Nineteen variants of a minibinder against NlpE

The target is the copper resistance protein NlpE from Cytophagales.

Target sequence: MSCFLLLAAYGLTYGQLTTLFPPATAGYKPVGKPDCTSMNMAGLPPMNTCSQKYSNGKQIITISLTEYPKGNPTMVDYGAGGNRQGDDPSAGAHSYEKLVVGRAKGSVTFMKQTKLATASLTVDNTLLLDVNGANQPDAEAVKALAKALKL

Starting binder sequence: NEEEEEEEVRKALRLAPSLNLEPAYRLVKLAKKEGVSKEDLKQFKKFLERALKQYKESDNKEQQKAVDLIIKALDKLIKKA

Backbone model:
């Protein structure tokens, strides 16, 4: 008798987060092992997070994935109040582009003065994805890495 | 003074957009509401300190500032717990 086990998981386990990291992309390749940790405190939503550094030999882009297996109720407030907040005039000159990668939605932002490129995406209230690059010439490498996430 | 703290954090987050840092600050506020123990708050602080170290290693100055402010908010809570 052979049963196909269907995992009806709405979230990802610790080890499953690392499967989402892209291969070498846009001249950036992974450096070191993923750095993973979890937090489980009474009265707060449980959380798993993994990060992976990428380098092109000069700059570092870091991908951070955070999962809330039971959801994060503060994300409901966060989503209702400011999904894709990156157009604040007080933040100075920047570019902003909406981005969809599989089920993940968000934006990529480039802060022209500081040369910070960030892609930030969410899947419902259970998964947050940040791709952060300091000292970037534009948003393109960060955007490429975000699009290569194995969502 | 809590209103000034939140405004300072929000200003830093506008310069360093991150969906991981804004929920982290909301979790600090939730921990205050739920009366999370001093021991657990210190574990939360260690979690944030790991993030700070990662931002320093990656030269993410704006994220460093934002997470440092969130840690300061958490420190006030730890003192009262």

Both the structures and the effects described here are calculated from modelled interfaces; none of them has been measured in an experiment.

1. We begin with L27I + L30Q, two mutations in the binder's helix 2, and this variant is predicted to bind far worse than the running best, which is still the starting design. Before the change, Leu27 rests against the target's Pro45 and Leu30 against its Leu44. Afterwards, Ile27 and Gln30 both touch Leu44, and the contact with Pro45 is gone. Gln30 puts a polar group beside a greasy target residue, which may be part of the cost, but the two mutations cannot be separated here. Neither is carried forward.

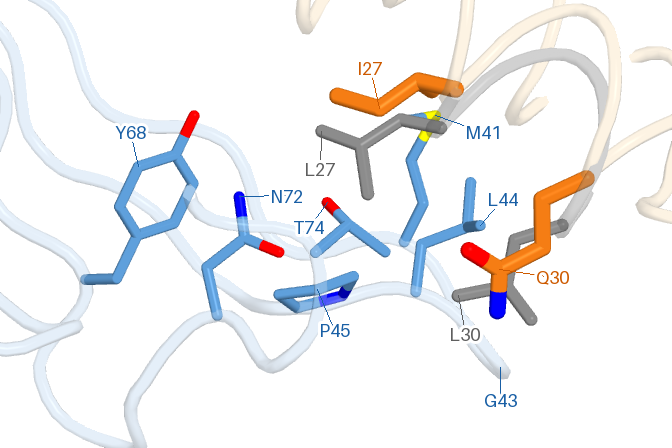
Close-up of L27I + L30Q, with the old side chains in gray, the new ones in orange, and the target's residues, including Leu44, Pro45 and Tyr68, in blue. Each close-up shows one of several predicted models, with close polar atoms joined by dashes; the discussion ignores those that don't recur across predictions.

2. L30A trims that same helix 2 leucine down to a single methyl group, and the calculation strongly disfavors it. In the running best, Leu30 covers the target's Leu44. The model gives no trustworthy placement for Ala30, so there are no new contacts to compare. The likely reason is size: alanine is too small to cover Leu44 as leucine does. This mutation stands alone, so the loss belongs to it. The starting design remains the running best.

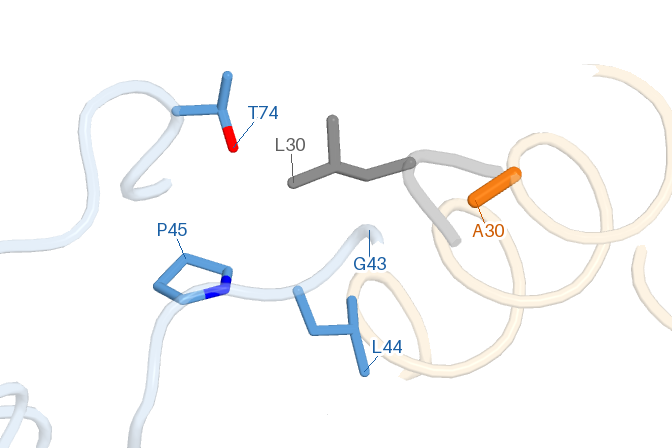
Close-up of L30A, with the target's Gly43, Leu44, Pro45 and Thr74.

3. R50M + E62D changes one residue in helix 3 and one in helix 4, and it is predicted to bind far worse. Arg50 starts with a salt bridge to the target's Asp35 and also touches Thr37. Met50 keeps only Thr37. Glu62 starts against Thr114, while Asp62, one carbon shorter, has no steady contact. The lost charge pairing at Asp35 is a plausible cause, since methionine is neutral, though the pair does not prove it. The running best is unchanged.

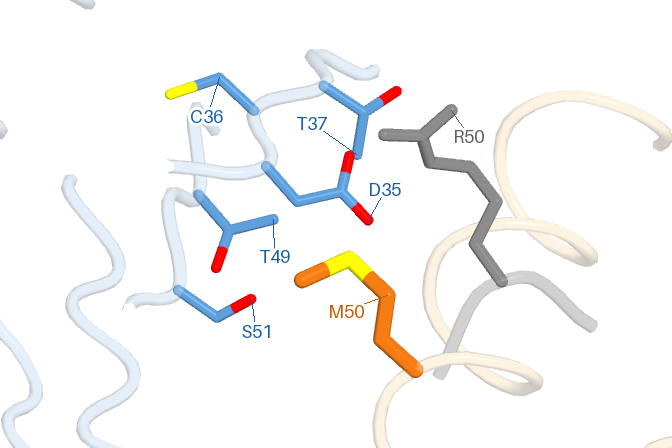
Close-up of R50M, with the target's Asp35, Cys36, Thr37, Thr49 and Ser51.

4. R26L, in helix 2, is strongly disfavored by the calculation. Arg26 touches the target's Thr74 and Asp77, and its side chain hydrogen bonds to the backbone of Thr74. Leu26 still touches Thr74 but loses the rest. Leucine has neither a charge to set beside Asp77 nor a side chain that can hydrogen bond, and that probably hurts. Nearby, the binder's Leu19 also lets go of the target's Tyr78, Ser120 and Leu128. Arg26 stays in the running best.

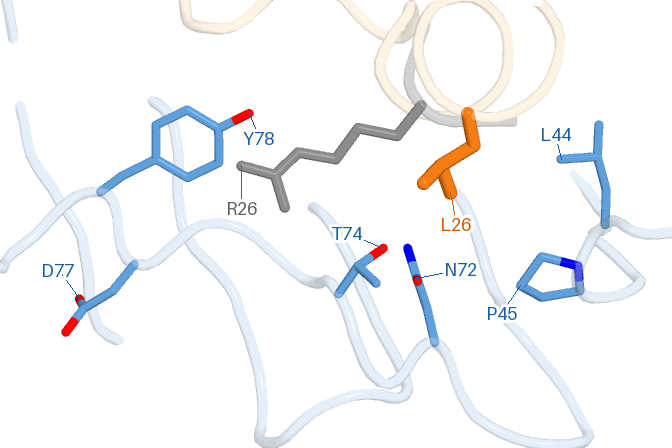
Close-up of R26L, with target residues including Pro45, Thr74, Asp77 and Tyr78.

5. L19E + A51S places a charged residue near the start of helix 2 and a small polar one in helix 3. The variant is predicted to bind better, and both mutations enter the running best. Leu19 touches the target's Tyr78, Ser120, Leu121, Thr122 and Leu128. Glu19 touches Asn83, Ser120 and Thr122, and its backbone keeps the hydrogen bond to Asp130. Position 51 has no steady target contact before or after. Glutamate may suit the polar part of this patch, but the pair leaves the credit open.

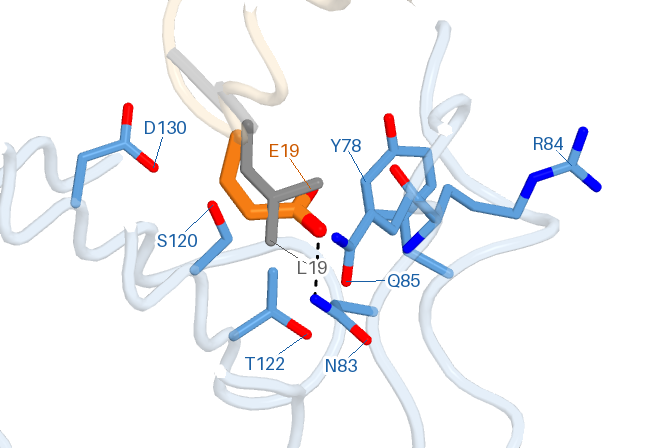
Close-up of L19E, with target residues including Tyr78, Asn83, Ser120, Thr122 and Asp130.

6. E19L + L48I puts leucine back at position 19 and reshapes a helix 3 residue, and the calculation rates it about level with the running best. Leu19 regains the target's Tyr78, Leu121 and Leu128, while its backbone hydrogen bond moves from Asp130 to Ser120. Position 48 has no steady target contact in either form. The binder's Asn20 loses its hydrogen bonds to Thr66 and Asp130, yet the overall prediction hardly moves. Neither mutation is kept, so Glu19 stays.

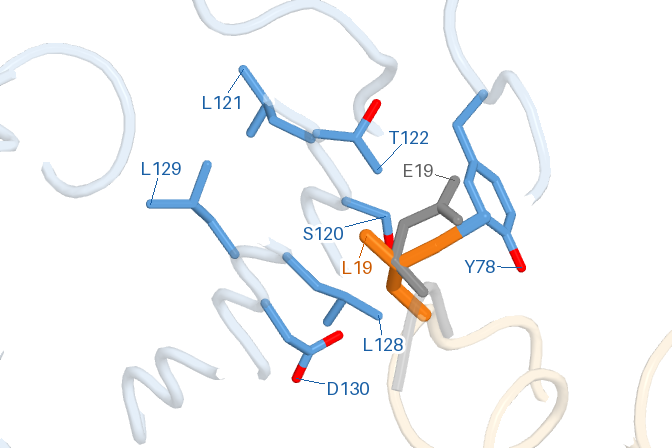
Close-up of E19L, with target residues including Tyr78, Ser120, Leu121, Leu128 and Asp130.

7. P17S sits in the loop between helices 1 and 2, and it is predicted to bind far worse. Pro17 touches the target's Gln85 in the running best, whereas Ser17 touches Met111. Around it, the binder's Ser18 loses its hydrogen bond to Asp130, and so does the backbone of Glu19. One contact traded for another does not explain so large a drop. Perhaps the loop needs the stiffness that proline's ring provides. Pro17 is retained.

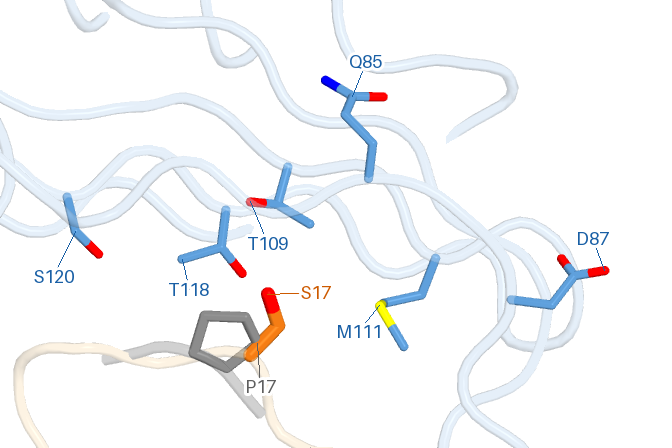
Close-up of P17S, with target residues including Gln85, Thr109, Met111 and Thr118.

8. P17K + F44Y pairs the same loop position with an aromatic residue in helix 3, and the calculation strongly disfavors the pair. Lys17 leaves the target's Gln85 for Thr109 and Met111. Tyr44 keeps Met39 and Met41 but gives up Leu44. Like serine, lysine lacks proline's ring, so a looser loop could again be to blame, but the share due to F44Y is unknown. The running best does not change.

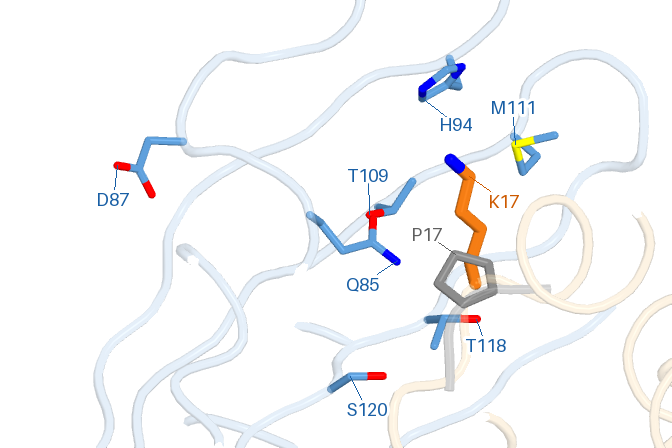
Close-up of P17K, with target residues including Gln85, His94, Thr109 and Met111.

9. R14N + S18L alters the end of helix 1 and the loop after it, and it is predicted to bind far worse. Arg14 has a salt bridge to the target's Asp88; the neutral Asn14 makes only faint contact with Arg84 and Met111. Ser18 hydrogen bonds to Asp130, while Leu18 lies against Thr118, Asp130 and Asn132. Those neighbors are polar, and leucine's side chain cannot hydrogen bond to them, which may contribute. The two mutations are not separable, and both are dropped.

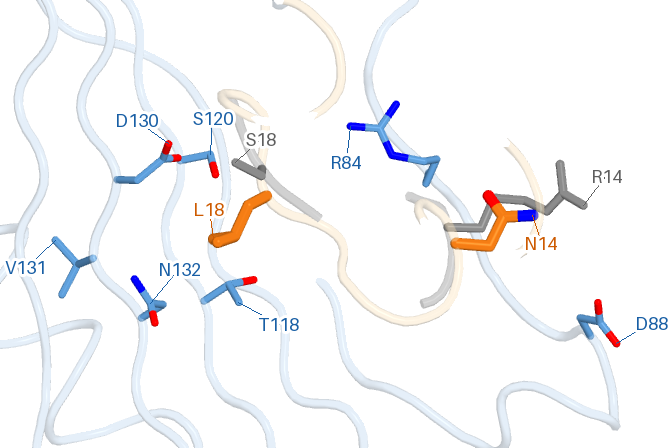
Close-up of S18L and R14N, with target residues including Arg84, Asp88, Thr118, Asp130 and Asn132.

10. L27M + F47M brings methionine to helix 2 and helix 3, and the result is about level with the running best. Met27 touches the target's Leu44 and Pro45, where Leu27 touched Pro45 and Tyr68. Met47 holds Thr37 and Met47 of the target and exchanges Thr49 for Met39. Both replacements are sizeable and hydrophobic, as the originals are, which probably explains why so little changes. The running best keeps Leu27 and Phe47.

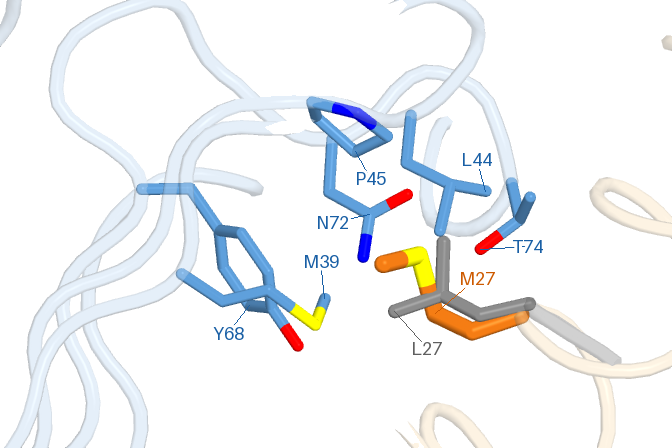
Close-up of L27M, with target residues including Leu44, Pro45, Tyr68 and Thr74.

11. P23Q, on the first turns of helix 2, is favored by the calculation and becomes part of the running best. Pro23 touches the target's Met75 and Leu128. Gln23 keeps both and adds hydrogen bonds to Asn72 and Thr74. Proline's side chain cannot hydrogen bond and glutamine's can, so these added bonds are the likely source of the gain. The variant pays something for them: the binder's Asn20 loses a hydrogen bond to Asp130, and Leu27 no longer reaches Tyr68. As a single mutation, P23Q earns the credit alone.

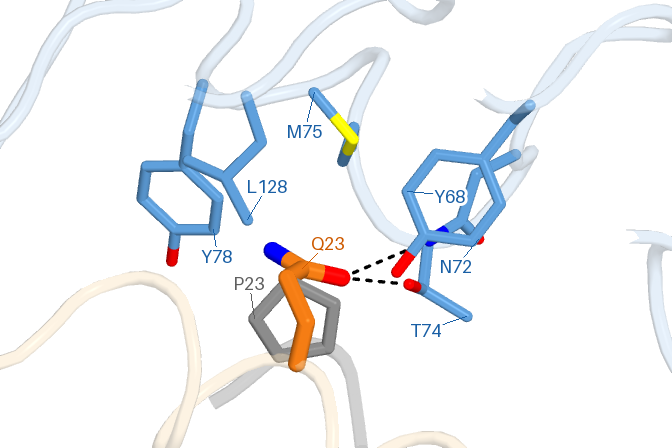
Close-up of P23Q, with target residues including Asn72, Thr74, Met75 and Leu128.

12. E62T, in helix 4, leaves the prediction about where it was. Glu62 lies against the target's Thr114, and Thr62 does the same. With no charged partner recorded for Glu62, giving up its charge seems to cost little. The mutation is not carried forward, and Glu62 stays in the running best.

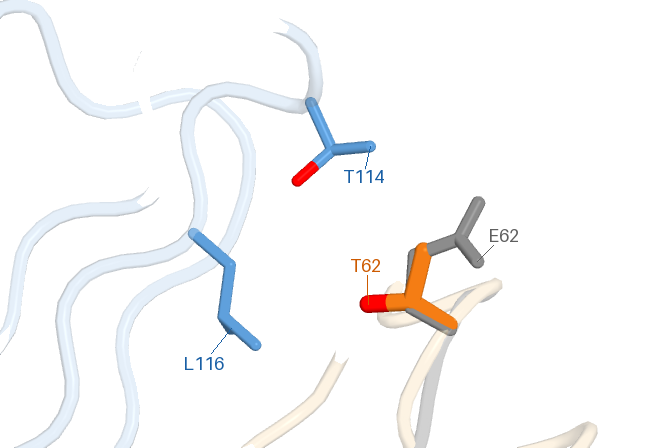
Close-up of E62T, with the target's Thr114 and Leu116.

13. L27H + Q64R changes the middle of helix 2 and a residue in helix 4, and it is predicted to bind better, so both mutations join the running best. Leu27 touches only the target's Pro45 at this stage. His27 touches Pro45, Met47 and Tyr68, and hydrogen bonds to Asn72 and Thr74. Position 64 has no steady target contact before or after. Histidine is both aromatic and polar, which plausibly suits a site with greasy and polar neighbors, though the paired test cannot settle the credit.

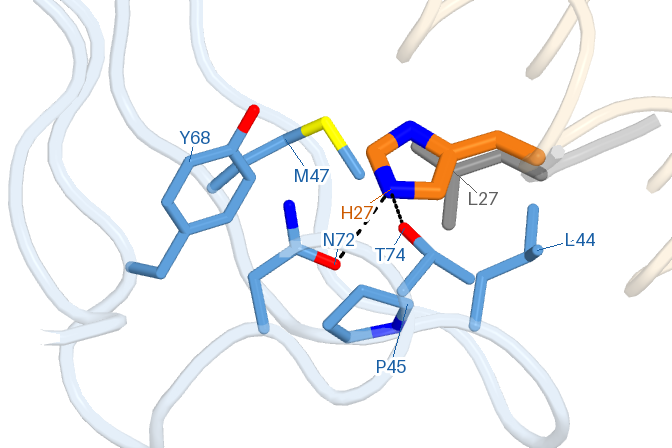
Close-up of L27H, with target residues including Pro45, Met47, Tyr68, Asn72 and Thr74.

14. R10F + Q54H, in helices 1 and 3, comes out about even with the running best. Position 10 has no steady target contact in either form. Gln54 touches the target's Thr62 and hydrogen bonds to Ser64 and Asn132; His54 keeps all of that except the bond to Asn132. Both side chains are polar and able to hydrogen bond, which may be why the swap is tolerated. Neither mutation is adopted.

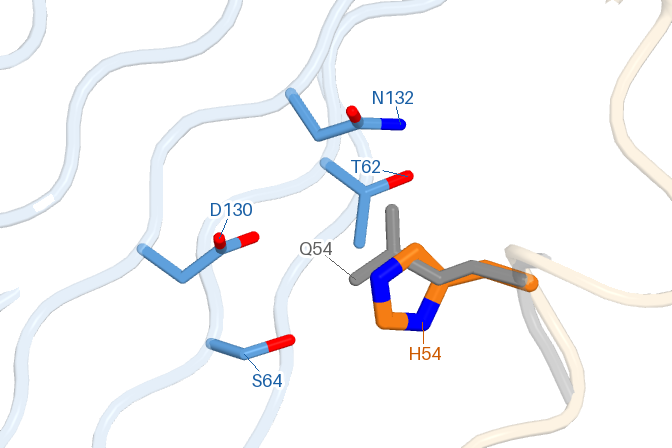
Close-up of Q54H, with the target's Thr62, Ser64, Asp130 and Asn132.

15. A16F + H27R fills out the loop before helix 2 and puts a long, positively charged side chain on the helix itself. The calculation sees no real difference. Phe16 rests against the target's Leu116, which Ala16 scarcely reaches. Arg27 loses the hydrogen bonds to Asn72 and Thr74 and the contact with Tyr68, but touches Met39, Leu44, Pro45 and Met47 and hydrogen bonds to the backbone of Pro45. New contacts seem to offset lost ones. The running best retains Ala16 and His27.

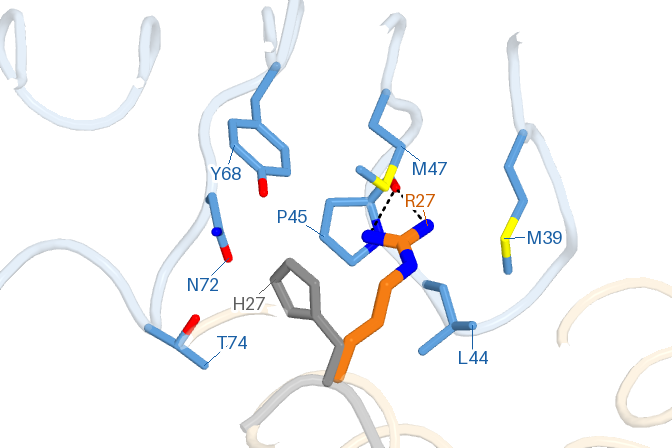
Close-up of H27R, with target residues including Leu44, Pro45, Met47, Asn72 and Thr74.

16. F44L + N60S makes two side chains smaller, one in helix 3 and one in the loop before helix 4, and is predicted to bind about as well as the running best. Leu44 of the binder still touches the target's Met39 and Leu44 but loses Met41. Ser60 keeps Leu116 and gives up a hydrogen bond to Thr114. Leucine is still hydrophobic, which fits the greasy surroundings at position 44. The variant offers no gain, and neither mutation is kept.

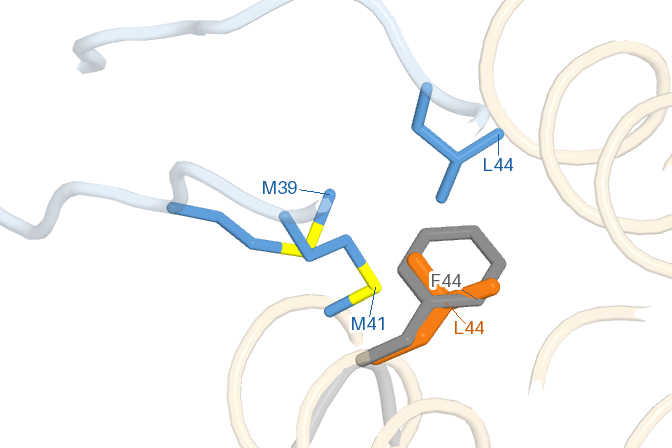
Close-up of F44L, with the target's Met39, Met41 and Leu44.

17. S18W puts a large aromatic side chain into the loop between helices 1 and 2, and it is predicted to bind worse, a plain loss rather than a huge one. Ser18 makes only light contact with the target's Thr118, Ser120 and Asp130. Trp18 rests against Leu116 and Thr118, so it has gained contact and still fares worse. A bulky, mostly hydrophobic side chain may be a poor match for this largely polar spot. Ser18 remains.

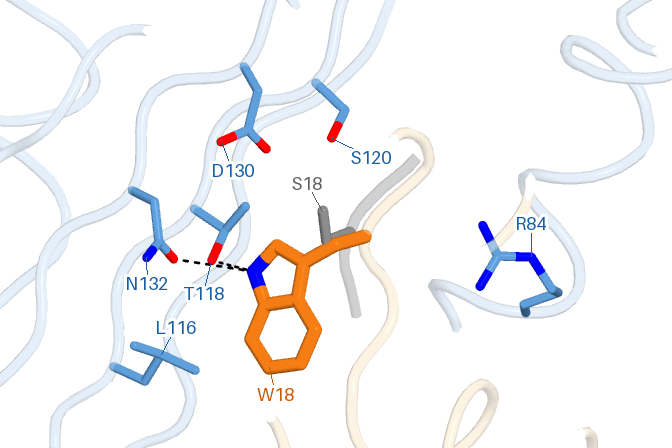
Close-up of S18W, with target residues including Leu116, Thr118, Ser120 and Asp130.

18. V36Q + F47Y adds polar groups at the loop after helix 2 and in helix 3, and the prediction barely shifts. Val36 touches the target's Gly43; Gln36 touches Met41 instead and hydrogen bonds to the backbone of Ala42. Tyr47 keeps Thr37, Ser38, Met39 and Met47, and replaces its packing against Thr49 with a hydrogen bond. Tyrosine preserves the aromatic ring, which probably helps position 47 hold its place. The running best stands without either mutation.

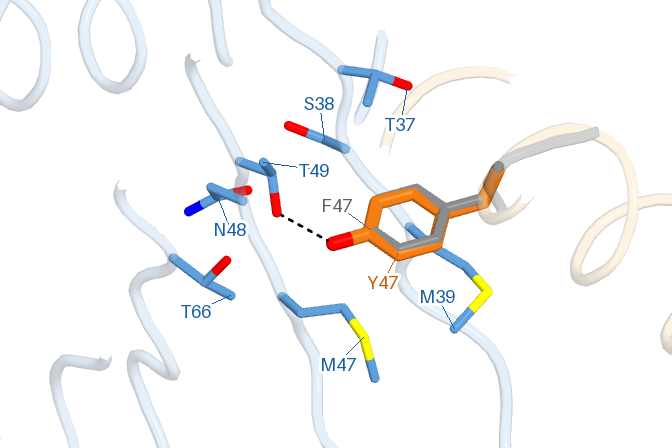
Close-up of F47Y, with target residues including Thr37, Met39, Met47 and Thr49.

19. E19L returns to the start of helix 2, this time by itself, and the calculation places it level with the running best. Glu19 touches the target's Tyr78 and Leu128, and its backbone hydrogen bonds to Ser120. Leu19 keeps all three and adds contacts with Val76 and Ser120. Elsewhere, the binder's Arg14 gains a salt bridge to Asp88, while Glu57 loses its own to Lys53. The site has both greasy and polar neighbors, which may be why either side chain will do. Glu19 stays.

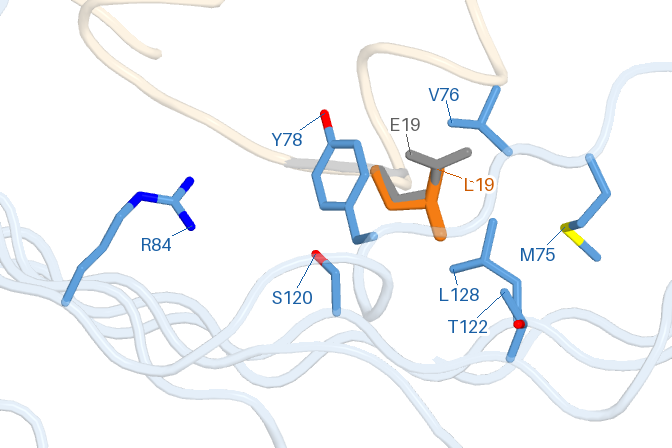
Close-up of E19L, with target residues including Val76, Tyr78, Ser120 and Leu128.

The overall best is therefore the variant reached with L27H + Q64R. It carries L19E + A51S + P23Q + L27H + Q64R, and it is predicted to bind far better than the starting design.

Final binder sequence: NEEEEEEEVRKALRLAPSENLEQAYRHVKLAKKEGVSKEDLKQFKKFLERSLKQYKESDNKEQRKAVDLIIKALDKLIKKA

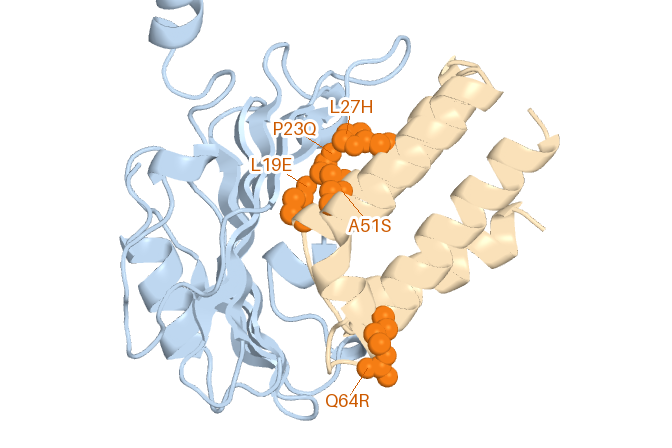
The whole final complex, with the target in pale blue, the binder in pale orange, and the side chains that differ from the start as orange spheres.

So what does this target want from a binder? The predictions favor a helix 2 that combines greasy and polar contacts. Position 30 needs a hydrophobic side chain large enough to cover the target's Leu44; alanine there is strongly disfavored. Position 23 rewards a side chain that can hydrogen bond to Asn72 and Thr74, as glutamine does. Position 26 favors arginine over leucine, near Thr74 and Asp77. Position 27 is more forgiving: histidine arrives with a gain, though alongside Q64R, while methionine and arginine come out level in their own pairs.

On helix 3, positions 44 and 47 sit among the target's methionines, at Met39, Met41 and Met47. Sizeable, largely hydrophobic side chains seem to suit them: leucine at 44, and methionine or tyrosine at 47, hold level in paired tests. Arginine at 50 pairs with Asp35, and it looks wise to keep that charge. The evidence is a paired loss with E62D, although position 62 does tolerate threonine.

In the loop before helix 2, the predictions favor keeping proline at 17, since serine alone is heavily disfavored and lysine fails in a pair. They also favor a small polar residue at 18, where tryptophan loses by itself and leucine loses alongside R14N. Position 19 accepts glutamate or leucine about equally, so the early gain with L19E + A51S remains only partly explained.

What to avoid, then, is shrinking Leu30, replacing Arg26 with a greasy side chain, loosening the loop at Pro17, or forcing bulk into position 18. Extra contact is no guarantee of a better prediction, as S18W shows.